The target is the putative catalytic core domain of an NTP pyrophosphohydrolase MazG protein from Actinomycetes.

Target sequence: MTKDDNRSNDLLFAVSQWIDNAPQNEGRDPEALLWGRTAKVSEEAGEVIAALVGALGHNPRKGVHDTLEHVEYELLDVSMTALCAVAHLYSRRGEKPDLLGLLDQHIRTVAERAGVAEPPR

Starting nanobody, numbered sequentially rather than by an antibody scheme: EVQLQASGGGLVQAGGSLRLSCAASGSSVSSFLVAWYRQSPGKERELVAKSQFGLLTVADSVKGRFTISNDAAKNTVDLQMNSLKPEDTAVYYCNAFRKTYSGGGPTRTNVWGQGTQVTVSS

A model of the two together, with the target as the first chain:
Amino acid sequence: MTKDDNRSNDLLFAVSQWIDNAPQNEGRDPEALLWGRTAKVSEEAGEVIAALVGALGHNPRKGVHDTLEHVEYELLDVSMTALCAVAHLYSRRGEKPDLLGLLDQHIRTVAERAGVAEPPR
Amino acid sequence: EVQLQASGGGLVQAGGSLRLSCAASGSSVSSFLVAWYRQSPGKERELVAKSQFGLLTVADSVKGRFTISNDAAKNTVDLQMNSLKPEDTAVYYCNAFRKTYSGGGPTRTNVWGQGTQVTVSS
Repeated sequence: MTKDDNRSNDLLFAVSQWIDNAPQNEGRDPEALLWGRTAKVSEEAGEVIAALVGALGHNPRKGVHDTLEHVEYELLDVSMTALCAVAHLYSRRGEKPDLLGLLDQHIRTVAERAGVAEPPR
Repeated sequence: EVQLQASGGGLVQAGGSLRLSCAASGSSVSSFLVAWYRQSPGKERELVAKSQFGLLTVADSVKGRFTISNDAAKNTVDLQMNSLKPEDTAVYYCNAFRKTYSGGGPTRTNVWGQGTQVTVSS
């Protein structure tokens, strides 16, 4: 793991902990926190759809009021939220693995199974 | 509350230059996705350039002629347009977008500046 990868990994865990330590989560049951962190991904995905509808003008009453650049922003936000939820899962066990390394390995596995990439060297 | 002021449009001969400025008030432009768009009559609005978390990009159609830059002192995102062509004639718009999080969930800020007309005569 490079120096920049360590910094990003530390930030993902820090953001995850910042969310769990928010005042509205004080004293919450651990299962409720887990449910909330994973459900947040679905909520953020809804914002992607709203942005896409607005960018393409698929609601005739509202027309075009968003952009594909906003859609990109929202998709990055979903990705960040999902990685932070994975950080939460590991934190429950007192673990702090390399999340970007886990994502990289998952990408390679999916690409190999899809036949669009060479196996790891 | 964030407000945007776009300026710098006008009439210029082909081959000339113009500098557009998107000035923000109420918050730092560095916290936003800031983008320049243009729209010609009868065409869809198209992305010209963007500044996202310090990453500056321009559309392929204007690469080599247009440059986007941030000016932290003036709190602006500027579009330098060189070697202008008649097909660059359009109304140019700037947009600032971000999400912020507070106790009630995310808040989207989506602000458009007024358009500024650029006309390139042949």

All structures and effects on binding described here are computed, not measured.

The first design, G104P+P106S in CDR3, is predicted to boost binding. Where G104 has no stable contact, proline rests against target Q24 and hydrogen-bonds through its backbone to target K40, while S106 remains peripheral. Binder Y101 also gains contact with target W18, and binder N110 and W112 add hydrogen bonds to target D66 and H65. Relocating the rigid proline may shape the loop more favorably, though neither replacement is tested alone. This design becomes the baseline.

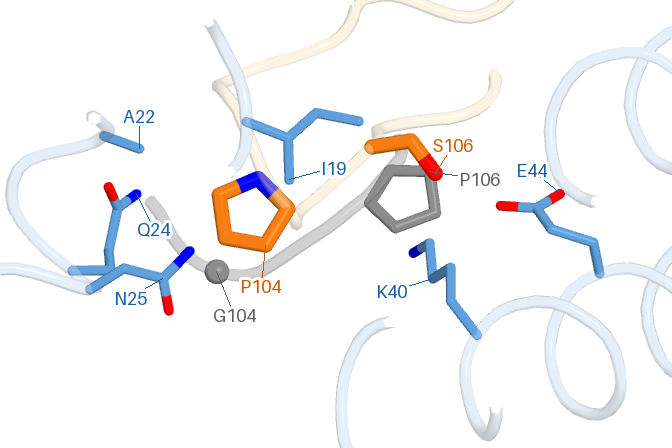
G104P+P106S near target Q24, K40 and E44, with the old binder overlaid on the new pose, old side chains in gray, new ones in orange and target residues in blue. In every panel, a dashed line is a polar contact in that particular model; only those that persist from model to model count as bonds in the text.

S31D+P104G+S106P is expected to reduce affinity. Neither serine nor aspartate at CDR1 position 31 engages the target steadily. The other replacements restore the original CDR3 and erase the contacts just gained, which probably accounts for the decline.

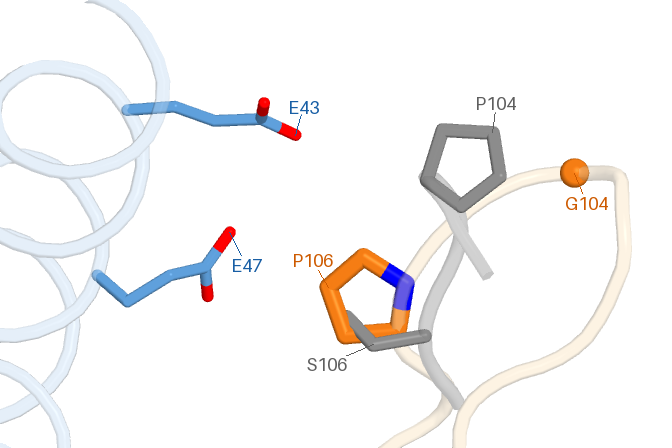
P104G+S106P near target E43 and E47, with the old binder overlaid on the new pose.

With F97Y in CDR3, predicted binding is essentially unchanged. Either ring lies against target H70 and Y73. The added hydroxyl hydrogen-bonds to target E74, but binder R108 loses its salt bridge to that same glutamate, so the effects may cancel. The baseline keeps F97.

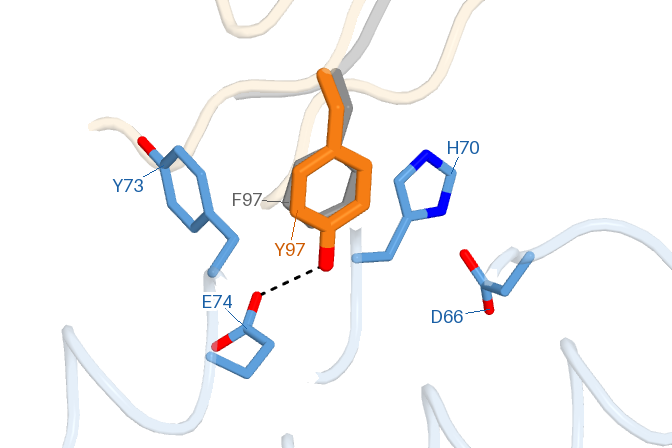
F97Y beside target H70, Y73 and E74.

G105R+S106G+R108K is expected to be a weaker binder. CDR3 positions 105 and 106 lose their marginal contacts. Lysine at 108 retains the salt bridge to target E74 but exchanges D66 for E47, and binder N110 and W112 lose their hydrogen bonds to target D66 and H65. A looser hold on this target loop is a possible cause.

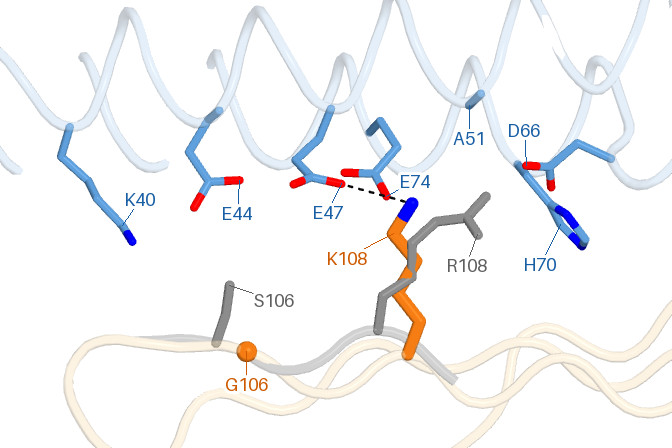
R108K and S106G near target E44, E47, D66 and E74.

F97L+G105K is predicted to diminish binding. Leucine still meets target H70 and Y73, and K105, like glycine, only grazes target K40, while binder K99 stops packing against target E74. Leucine may cover this surface less well than a ring, or lysine may be unwelcome near the positive K40.

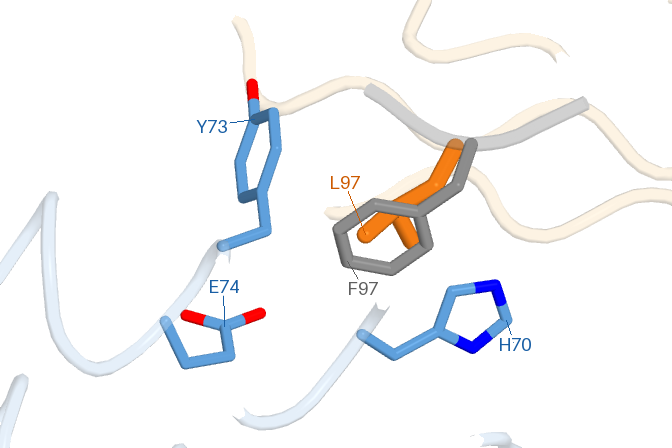
F97L beside target H70, Y73 and E74.

The CDR3 pair R108M+N110D is expected to reduce affinity sharply. Neutral methionine cannot maintain arginine's salt bridges to target D66 and E74, and D110 loses asparagine's hydrogen bonds to target H65 and D66. Binder K99 also parts from target E44 and D77. Removing positive charge and adding negative charge likely suits this acidic surface poorly.

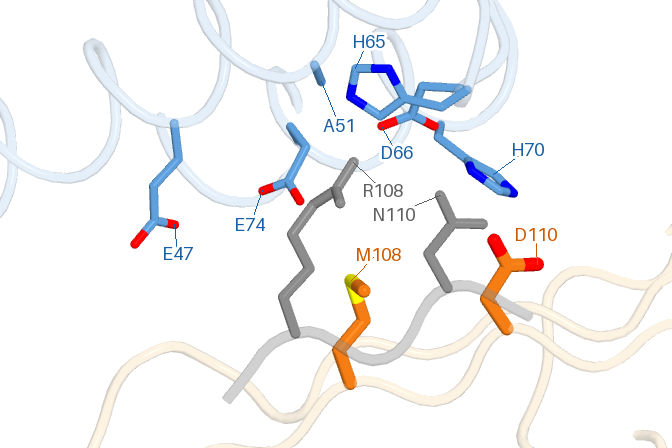
R108M+N110D near target H65, D66, H70 and E74.

Y101F is expected to leave affinity about the same. Tyrosine packs against target W18 and D77 and hydrogen-bonds to the latter, whereas phenylalanine settles against target V15, M80 and T81. This largely nonpolar contact may offset the lost hydrogen bond and a few losses elsewhere. The baseline retains Y101.

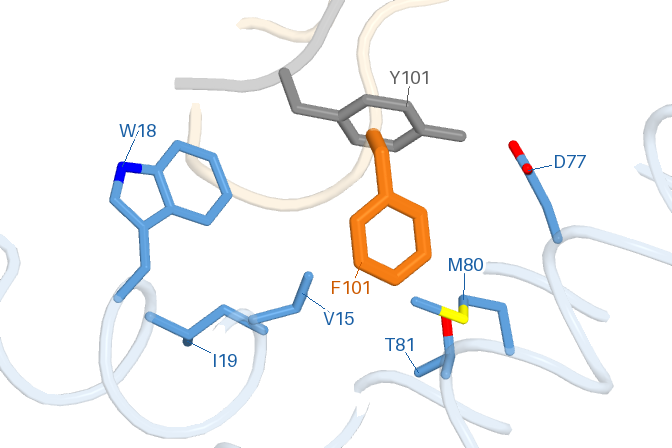
Y101F among target V15, W18, D77, M80 and T81.

Q52T+P104G+R108Y is expected to be a much weaker binder. No reliable pose emerges, so its contacts are unknown. In the baseline, CDR2 residue Q52 only brushes target Y73, making the loss of the proline and of the R108 salt bridges the likelier explanations.

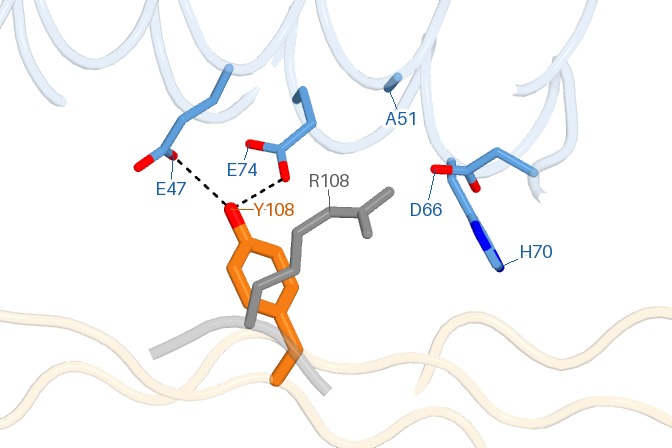
R108Y near target D66, H70 and E74.

Q52K+R98Y+S106V is predicted to diminish binding greatly. Lysine gains a salt bridge to target E72, CDR3 positions 98 and 106 remain marginal, and binder W112 loses its hydrogen bond to target H65. These contacts do not explain so large a decline, but they show that a new salt bridge is no guarantee of improvement.

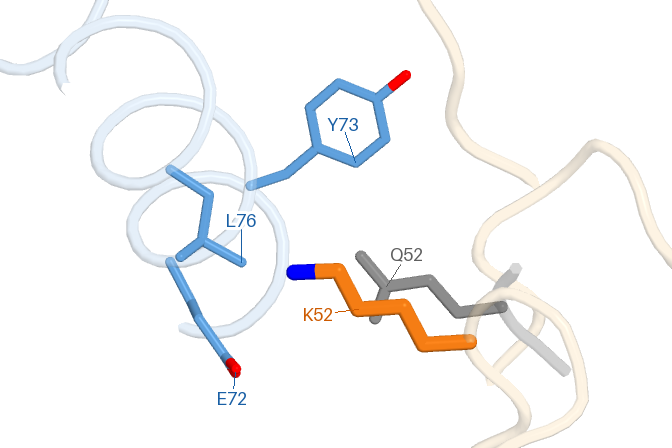
Q52K beside target E72, Y73 and L76.

The single CDR3 replacement K99Y is expected to reduce affinity drastically, and the complex cannot be modelled with confidence. In the baseline, the lysine forms salt bridges with target E44, E74 and D77 and hydrogen-bonds through its backbone to target Y73. A bulky, neutral ring cannot balance that acidic cluster, which suggests that K99 is an anchor.

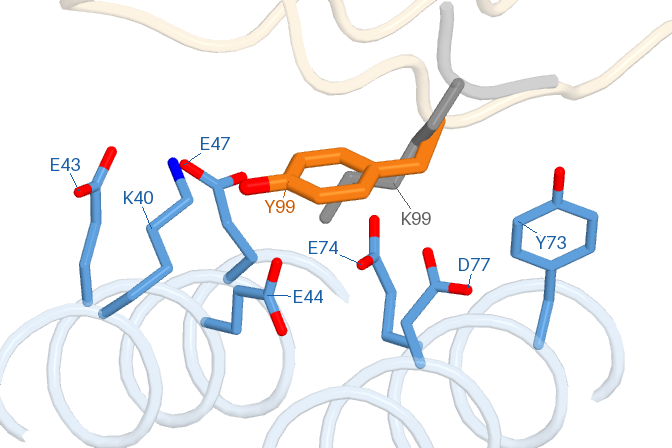
K99Y near target E44, Y73, E74 and D77.

Y101W+S102D+G105D is predicted to boost binding. The larger tryptophan keeps contact with target W18 and trades D77 for K40 and E44. D102 preserves serine's backbone hydrogen bond to target Q24, D105 adds its own hydrogen bond to that glutamine, and binder P104 now reaches target I19. The CDR3 tip appears better seated, although the credit cannot be divided among the replacements. This design is the new baseline.

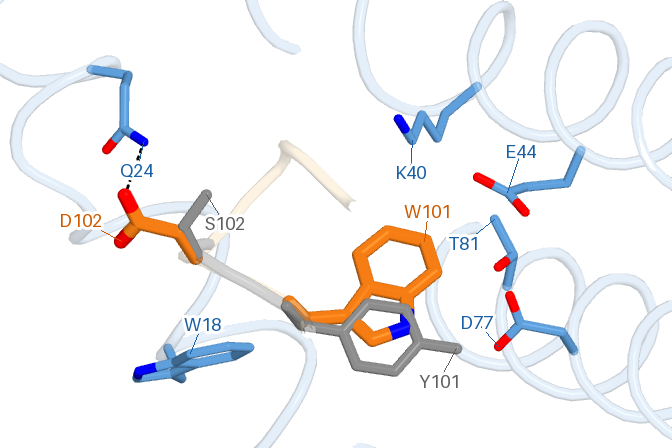
Y101W and S102D near target W18, Q24, K40 and E44.

K50N+N95L+G103A is expected to be a far weaker binder, with no dependable pose. It removes the CDR2 salt bridge from K50 to target E72 and the CDR3 hydrogen bond from N95 to target H70. It also adds a methyl group near target W18, I19 and A22. Any of these changes could be responsible.

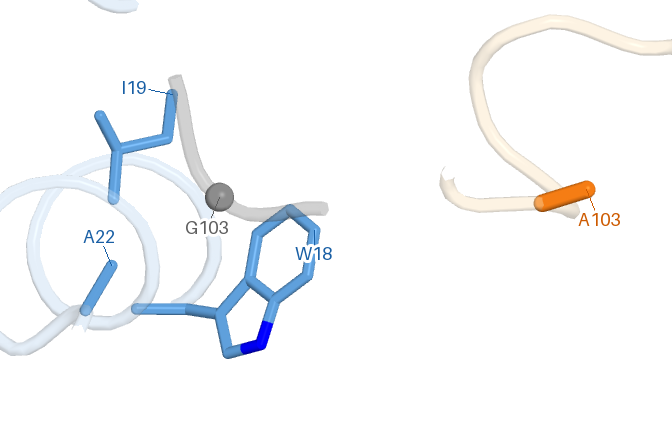
G103A near target W18, I19 and A22, with the variant overlaid on the earlier design's pose.

Q52L is expected to enhance affinity. Glutamine only skims target Y73, whereas leucine packs against both E72 and Y73. Binder F53 gains contact with target L76 and binder R98 with target Y73, while binder W101 shifts from target K40 and E44 toward V15. A nonpolar side chain seems to complete the packing along this helix, outweighing a lost hydrogen bond between binder N110 and target H65. Q52L joins the baseline.

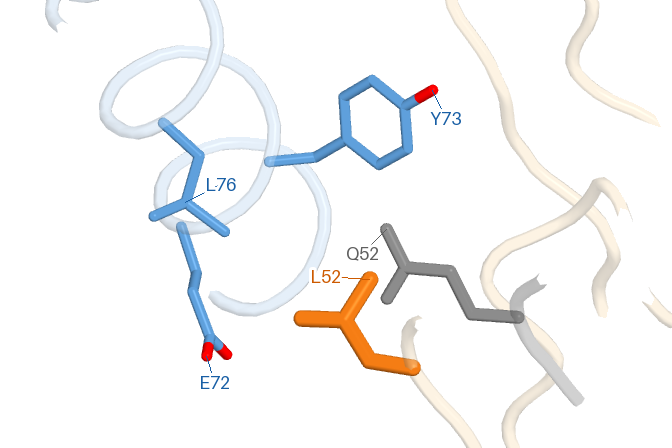
Q52L beside target E72, Y73 and L76.

F97T+P104R is predicted to diminish binding severely, leaving the pose uncertain. Threonine is probably too small to replace the ring against target H70, Y73 and E74. Arginine, meanwhile, lacks the rigidity of the proline that sits against target I19 and Q24.

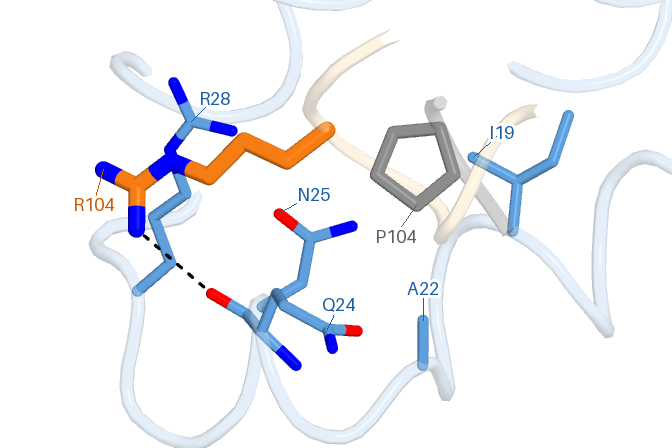
P104R near target I19, Q24 and R28.

K50R+D102W+S106T is expected to reduce affinity. Arginine preserves the salt bridge to target E72. W102 packs against target I19, R37, K40 and T81 but gives up the backbone hydrogen bond to Q24, and T106 loses the hydrogen bond that S106 makes to target E44 in the baseline. Binder R98 and K99 also lose packing, so the added bulk may disturb the loop's fit.

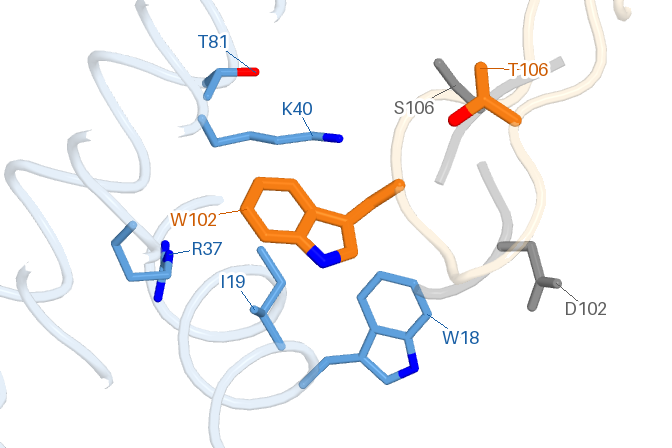
D102W and S106T near target I19, R37, K40 and T81, with the old binder overlaid on the new pose.

The best design carries Q52L+Y101W+S102D+G104P+G105D+P106S. It has a confidently modelled interface and is expected to be a much stronger binder than the starting nanobody.

Final sequence: EVQLQASGGGLVQAGGSLRLSCAASGSSVSSFLVAWYRQSPGKERELVAKSLFGLLTVADSVKGRFTISNDAAKNTVDLQMNSLKPEDTAVYYCNAFRKTWDGPDSTRTNVWGQGTQVTVSS

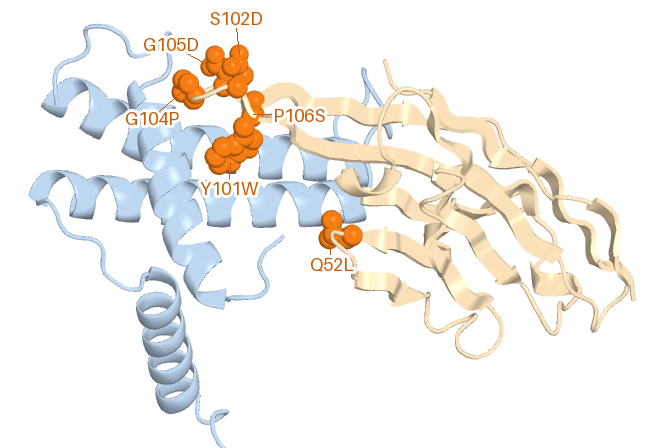
The final complex, with the target in pale blue, the binder in pale orange and side chains that differ from the start as orange spheres.

Against this target, the predictions favor positive side chains facing the acidic surface: K99 toward target E44, E74 and D77, R108 toward D66 and E74, and K50 toward E72. Only K99 is tested alone. Around target H70 and Y73, they favor an aromatic residue at binder position 97 and leucine at 52. Binder L33, Y37, L47, F53 and W112 also support the interface but are never varied.

At the CDR3 tip, the favored arrangement has an aromatic residue at 101, with tryptophan finally lying against target V15, W18, I19, D77 and M80. It also has proline at 104 and small polar residues at 102, 105 and 106 that hydrogen-bond to target Q24 and E44. The predictions argue against removing the positive anchors, shrinking residue 97 or giving up P104. They also caution against adding a salt bridge or extra bulk at the expense of existing contacts.